# Interface edits in a minibinder against the RCK C-terminal domain of BT_1229

The binder covers a face of β-strands on the target, together with neighboring loops and helical segments, a surface that mixes nonpolar, polar and charged side chains. The target is the RCK C-terminal domain of BT_1229, an uncharacterized transporter from Bacteroides thetaiotaomicron. The starting design, a helical minibinder of 92 residues, meets it with helices 1 and 2 and the loop between them.

Target sequence: KEDIDWNAIDSELISQRIVVTRPELNGKKLGSLRLRNHYGINISRVYRSGVQLLATPELILQLGDRLTVVGEAAAIQNVEKVLGN

Starting binder sequence: GLEEARRGALDLMDEERDLFDAEGIKDAETVNRDRDLLLDFMTEVVAAYEHHEAHPEEISEEALNARVEAIKENFKQSVRALLAEALVAQAQ

Here is the predicted structure of the unmutated complex.
Amino acid sequence: KEDIDWNAIDSELISQRIVVTRPELNGKKLGSLRLRNHYGINISRVYRSGVQLLATPELILQLGDRLTVVGEAAAIQNVEKVLGN
Amino acid sequence: GLEEARRGALDLMDEERDLFDAEGIKDAETVNRDRDLLLDFMTEVVAAYEHHEAHPEEISEEALNARVEAIKENFKQSVRALLAEALVAQAQ
Repeated sequence: KEDIDWNAIDSELISQRIVVTRPELNGKKLGSLRLRNHYGINISRVYRSGVQLLATPELILQLGDRLTVVGEAAAIQNVEKVLGN
Repeated sequence: GLEEARRGALDLMDEERDLFDAEGIKDAETVNRDRDLLLDFMTEVVAAYEHHEAHPEEISEEALNARVEAIKENFKQSVRALLAEALVAQAQ
């Protein structure tokens, strides 16, 4: 195992809002996408029709949902391709 | 604002890095767990600010600030617990 230099680790986290536009996501549970496991990001809030919803694993996604995604910029770019662009 | 809160979070992470470095903890598992803690911390801060932005009538600026301070304190406690675990593992 290689030692890790704590001072060299890039950990700049940002947030970005991404709209769910891929049709196959409509009706899927947020947790079923396993976004943290696959992309290393988290969802802070879901915005739908003027209402903020909690981003629980049981939340059923709908087209047009605006997700606030937290993570490194590169990770957010990757997950954006999966959610819609 | 949110940008100031984000910068404060990064400052806290720099302080924790100094603690881990000073104790000689360098394993990737501990680094990954620390990064998970920071991700959770930032997620809660962002969520608190989004709630206030969307519904300023539901949460005052003072209540928002108090919530953010509680989130920071919880993060500090979690980091210290992680450090303690790492020190025990290192001593084996």

All structures and binding effects described here come from computation, and none from measurement. Each round applies one or more edits to the parent, the best design up to that point, and compares the variant with it.

Round 1. D21I replaces an aspartate in binder helix 1 that only grazes target W6 and N7. With this edit, predicted affinity for the target drops sharply. The variant cannot be placed reliably on the target, so its contacts are unknown, and the marginal contacts of the aspartate do not explain so large a loss.

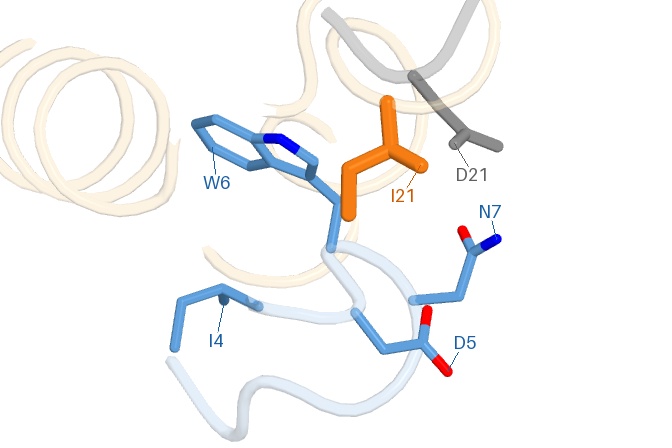
D21I overlaid on the parent's pose, with the old side chain in gray, the new one in orange, and target I4, D5, W6 and N7 in blue. In every panel, a dashed line is a polar contact in that particular model; the text counts only contacts that most of the models share.

Round 2. K26Q changes a lysine in the binder's connecting loop that rests against target D3 and shares a backbone hydrogen bond with target I4. The calculation suggests much poorer binding, and no dependable binding mode emerges. Glutamine could form the same backbone bond, so the loss may lie with the side chain, perhaps its positive charge beside the acidic D3.

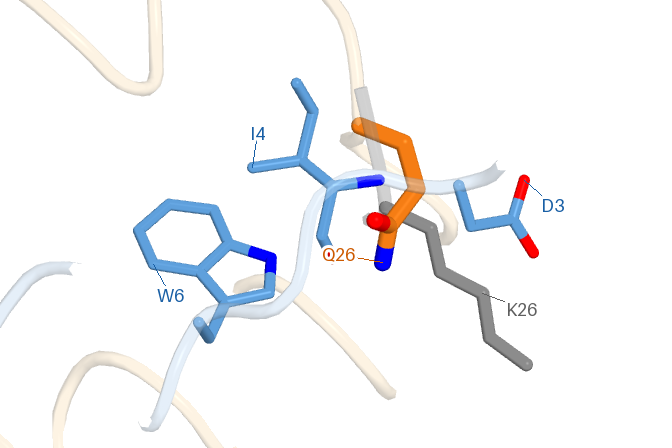
K26Q beside target D3, I4 and W6.

Round 3. A54L enlarges an alanine at the end of binder helix 2 that lies just within reach of target Q52. With the leucine in place, the complex is expected to be about as stable as before, and the parent stays. The new side chain reaches target Y47, but this peripheral contact appears to add little.

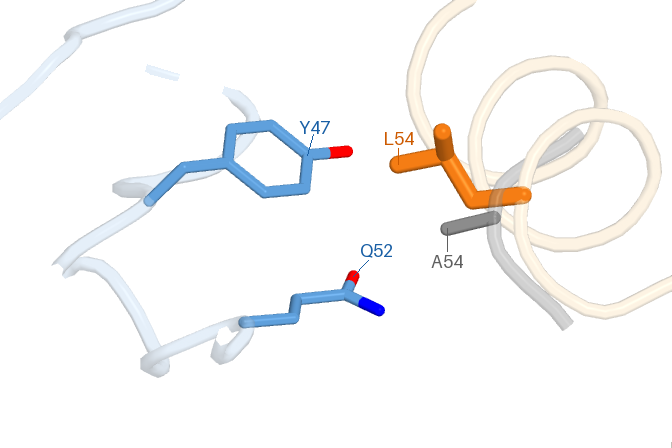
A54L with target Y47 and Q52.

Round 4. R35V replaces an arginine in binder helix 2 that forms a salt bridge with target E72. When the edit is applied, binding is predicted to weaken greatly, and the variant's position on the target becomes uncertain. Valine has neither the reach nor the charge to pair with the glutamate, and its β-branching suits a helix poorly, so both effects may contribute.

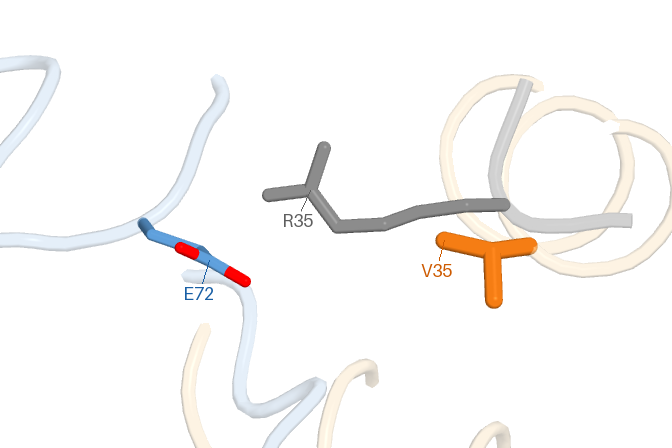
R35V overlaid on the parent's pose, next to target E72.

Round 5. V31R puts an arginine in binder helix 2 where valine nestles among target I4, W6 and I9. Against the target, the variant is predicted to perform worse than the parent. No trustworthy structure results, but a long, charged side chain is probably a poor match for this compact hydrophobic cluster.

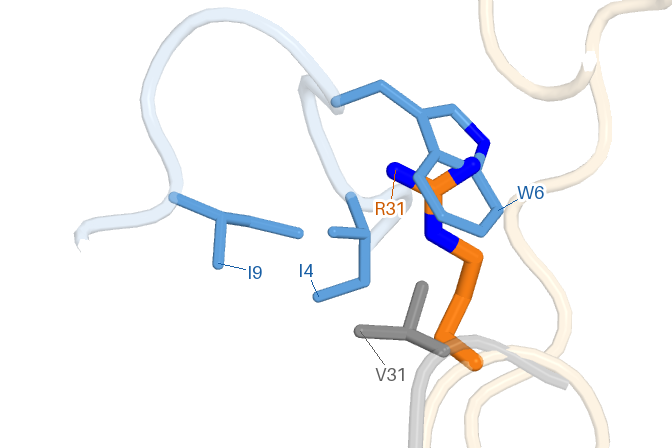
V31R overlaid on the parent's pose, among target I4, W6 and I9.

Round 6. R6M replaces an arginine in binder helix 1 that forms a salt bridge with target E12 and a hydrogen bond to the backbone of target L13. In the event of this edit, affinity is expected to fall steeply. The complex is too uncertain for new contacts to be read. Methionine keeps much of the length but can replace neither polar interaction, which suggests that the guanidinium group matters.

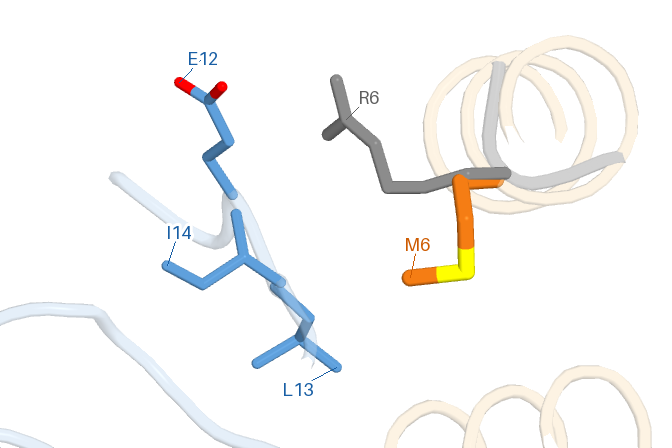
R6M overlaid on the parent's pose, with target E12, L13 and I14.

Round 7. L38T and E50T are made together in binder helix 2. The leucine lies against target L13, while the glutamate pairs with target R17, hydrogen-bonds to target S44 and T68, and contacts target R45. Evaluating the pair suggests far poorer predicted binding, with no well-defined placement. Threonine is probably too short to maintain the glutamate's polar network, and it lacks the charge, but the effects of the two edits cannot be separated.

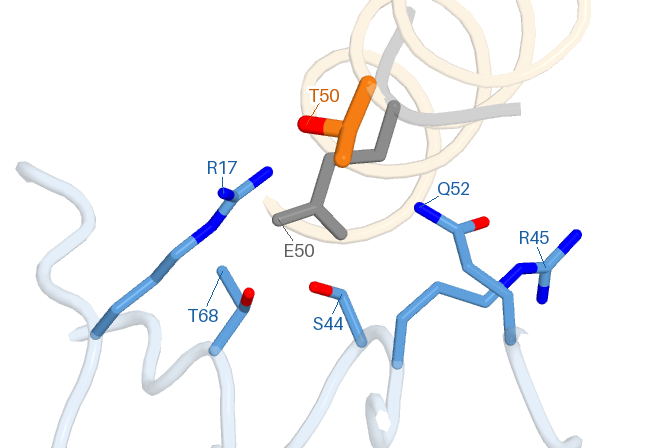
E50T overlaid on the parent's pose, with target R17, S44, R45, Q52 and T68.

Round 8. D34F exchanges an aspartate in binder helix 2, lying against target W6, for phenylalanine. Once the binder acquires this edit, the modelled complex is more stable, and the variant becomes the parent. The ring contacts both W6 and I9 of the target, and farther along the helix binder E50 gains a hydrogen bond to target Y47. An aromatic ring plausibly suits this nonpolar patch better than a carboxylate, which is costly to shield from water.

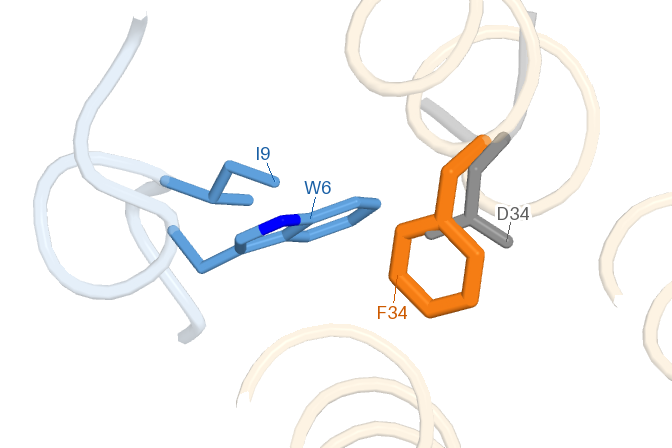
D34F with target W6 and I9.

Round 9. H51D replaces a histidine in binder helix 2 that only brushes target R45 and Q52. When the edit is applied, predicted binding strengthens greatly, and H51D is carried forward. The aspartate forms a salt bridge with R45 and a hydrogen bond with Q52, which probably account for the gain. Binder H55 also acquires a hydrogen bond to target Q52, although binder R67 now sits near the like charge of target R45.

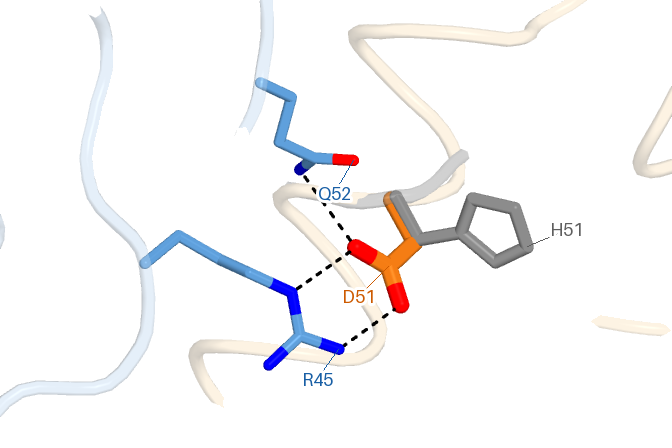
H51D with target R45 and Q52.

Round 10. K26S shortens the binder's loop lysine beside target D3 and I4, and D51E lengthens the aspartate bonded to target R45 and Q52. The variant is computed to bind less well than the parent. Binder S26 keeps the backbone bond to I4 but leaves D3. Binder E51 keeps the salt bridge, yet it and binder H55 lose their hydrogen bonds to Q52, while binder E50 gains one through its backbone. Either the missing lysine or a poorer fit of the longer acid could be responsible.

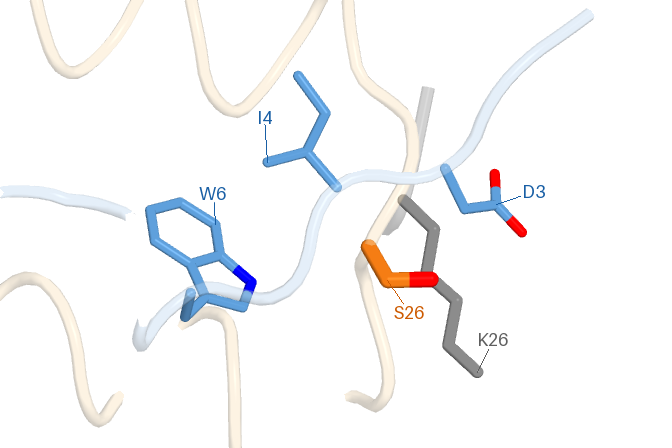
K26S beside target D3, I4 and W6.

Round 11. M13V shortens a methionine in binder helix 1 that leans on target S11. With this edit, predicted affinity stays about where it is, and the parent is retained. Valine scarcely reaches S11, and binder M42 loses contact with target V70, so neither contact seems decisive in this setting.

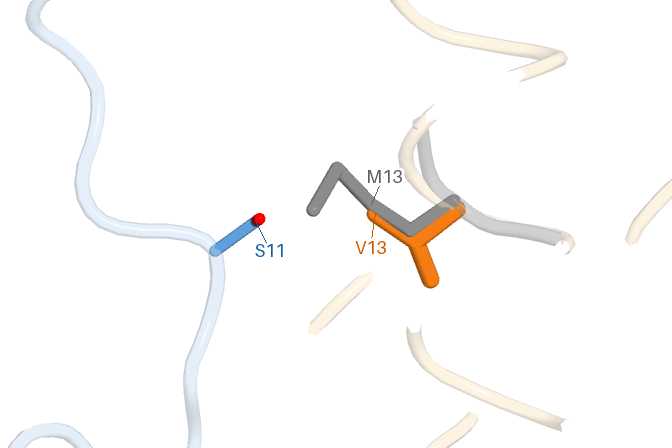
M13V next to target S11.

Round 12. D21I is combined with L38K. In the current parent, binder D21 sits against target W6 and binder L38 against target L13. The calculation suggests better binding, and both edits are carried forward. Binder I21 stays against W6, K38 only skims target D10, S11 and L13, and binder M13 gains contact with L13. Isoleucine may offer the tryptophan a better nonpolar partner, and lysine may benefit from the nearby acidic D10, but neither can be credited alone. The contrast with round 1 suggests that the effect of D21I depends on the surrounding sequence, which now includes F34, K38 and D51.

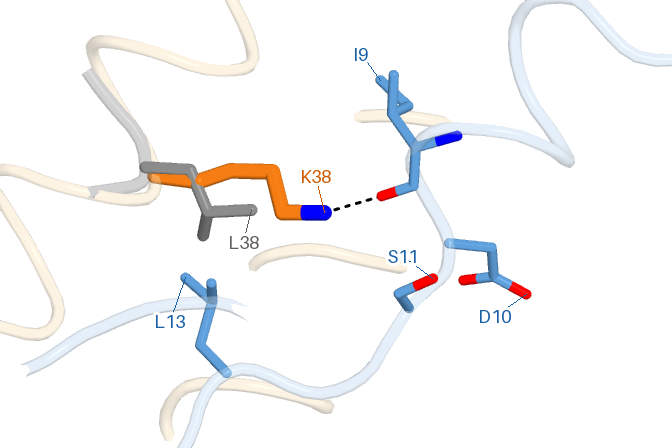
L38K with target I9, D10, S11 and L13.

Round 13. R35K alters the binder arginine that pairs with target E72 and now also touches target I9, while D51A truncates the aspartate bonded to target R45 and Q52. With both edits, the complex is expected to be less stable. Each new side chain is left almost out of contact, and binder H55 loses its bond to Q52. New interactions of binder E50 with target Q52 and binder E53 with target R17 apparently do not compensate. The lost salt bridges are the likely cause, in unknown proportion.

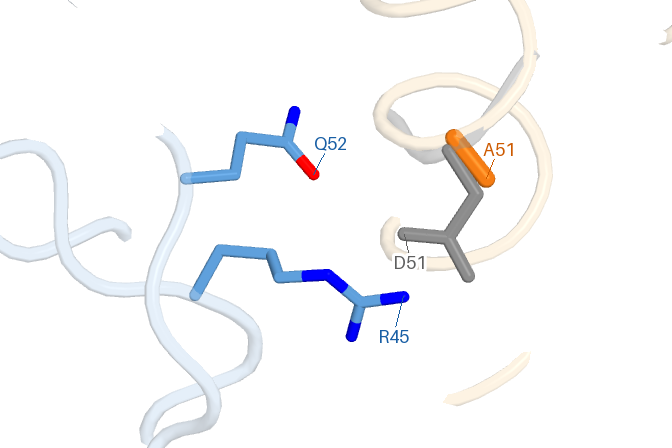
D51A with target R45 and Q52.

Round 14. A54T modifies the alanine at the end of binder helix 2, which by now rests on target Q52. When the edit is applied, predicted binding remains essentially unchanged, and the parent stays. Threonine makes the same contact. Together with round 3, this suggests a tolerant position at the rim of the interface.

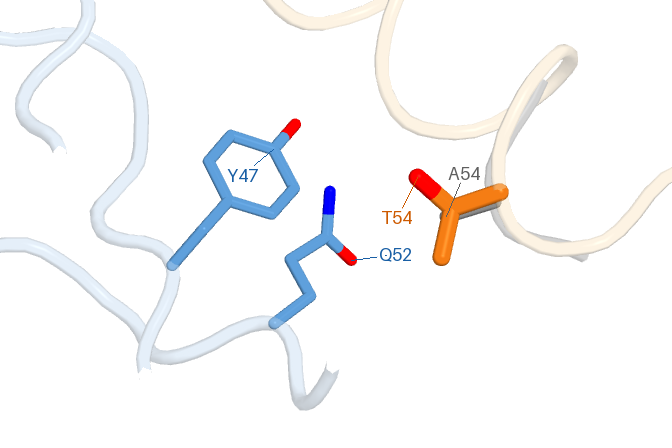
A54T with target Y47 and Q52.

Round 15. L10F enlarges a leucine in binder helix 1 that contacts target E12 and L13, and D51Q removes the charge facing target R45 and Q52. Against the target, the variant performs worse than the parent in the prediction. Binder F10 lies on target S11 and E12, away from L13. Binder Q51 holds R45 by a hydrogen bond in place of the salt bridge, and neither it nor binder H55 bonds to Q52. The result fits a preference for aspartate at position 51, although the phenylalanine may share the cost.

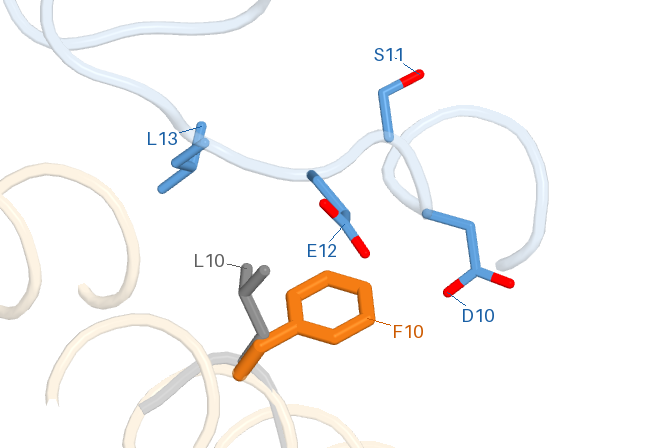
L10F with target D10, S11, E12 and L13.

Round 16. T30W and K38M alter binder helix 2, where the threonine touches target W6 and the lysine lies at the fringe of target D10, S11 and L13. In the event of both edits, affinity is expected to hold roughly steady, and neither is kept. Binder W30 remains against W6, M38 settles on target I9 and S11, and binder R7 gains a salt bridge with target E12. The contacts do not explain why these additions bring no clear benefit.

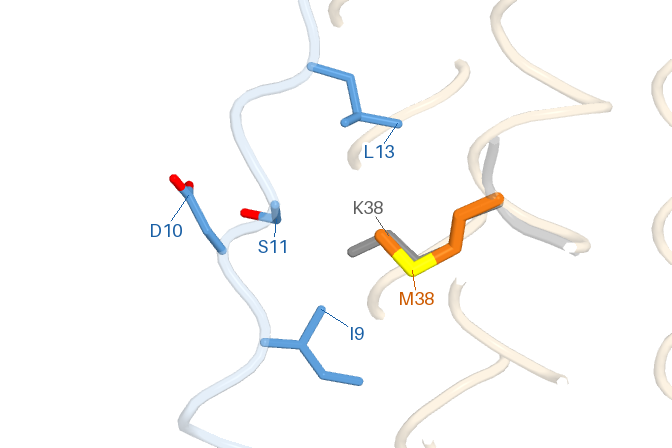
K38M with target I9, D10, S11 and L13.

Round 17. M42V shortens a methionine in binder helix 2 that spans target L13 and V70. The calculation points to poorer binding, and the parent is retained. Valine still touches both residues, but binder R6 loses its hold on the backbone of target L13 and on target I14, and binder M13 also parts from L13. The shorter, branched side chain may therefore disturb how helix 1 sits on the target.

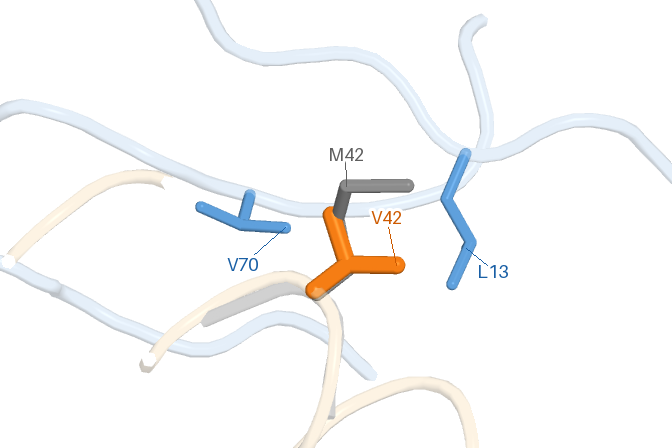
M42V with target L13 and V70.

The best design overall is the variant from round 12. It carries D21I, D34F, L38K and H51D, has a confidently modelled interface, and is predicted to bind far better than the starting design.

Final binder sequence: GLEEARRGALDLMDEERDLFIAEGIKDAETVNRFRDLKLDFMTEVVAAYEDHEAHPEEISEEALNARVEAIKENFKQSVRALLAEALVAQAQ

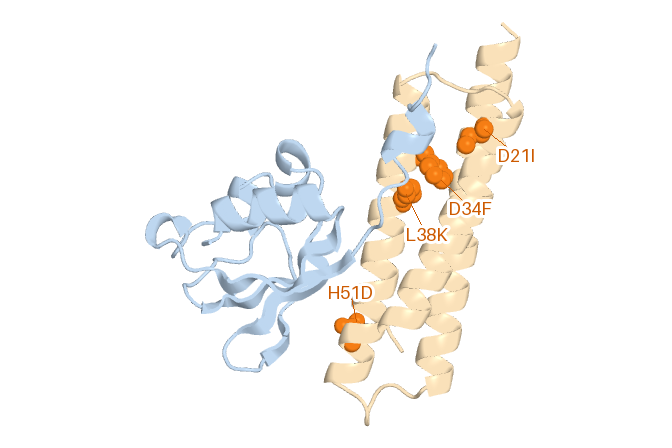
The whole final complex, with the target in pale blue, the binder in pale orange, and the side chains that differ from the start as orange spheres.

The predictions favor a binder that surrounds target W6 and I9 with nonpolar side chains. Binder V31 and F34 have the most direct support, with F20, I21 and T30 also lining the tryptophan. Charged residues are best avoided at positions 31 and 34, and isoleucine at 21 is supported only alongside the other retained edits. On the adjacent patch of target L13 and V70, methionine is favored over valine at binder position 42. Binder L10, L39 and V46 also cover this patch, though none is tested alone.

Around these patches, the predictions favor complementary charges of suitable length. The clearest case is aspartate at binder position 51, facing target R45 and Q52. Histidine fares much worse there, and variants with glutamate, alanine or glutamine also fall behind, although each carries a second edit. Binder R6 beside target E12 and L13, binder K26 in the connecting loop, and binder R35 opposite target E72 are best preserved, since neutral replacements bring large predicted losses. The same probably holds for binder E50, which engages target R17, S44, Y47 and T68. Binder positions 13 and 54 tolerate the substitutions tried, and extra contact at the rim does not by itself improve predicted binding.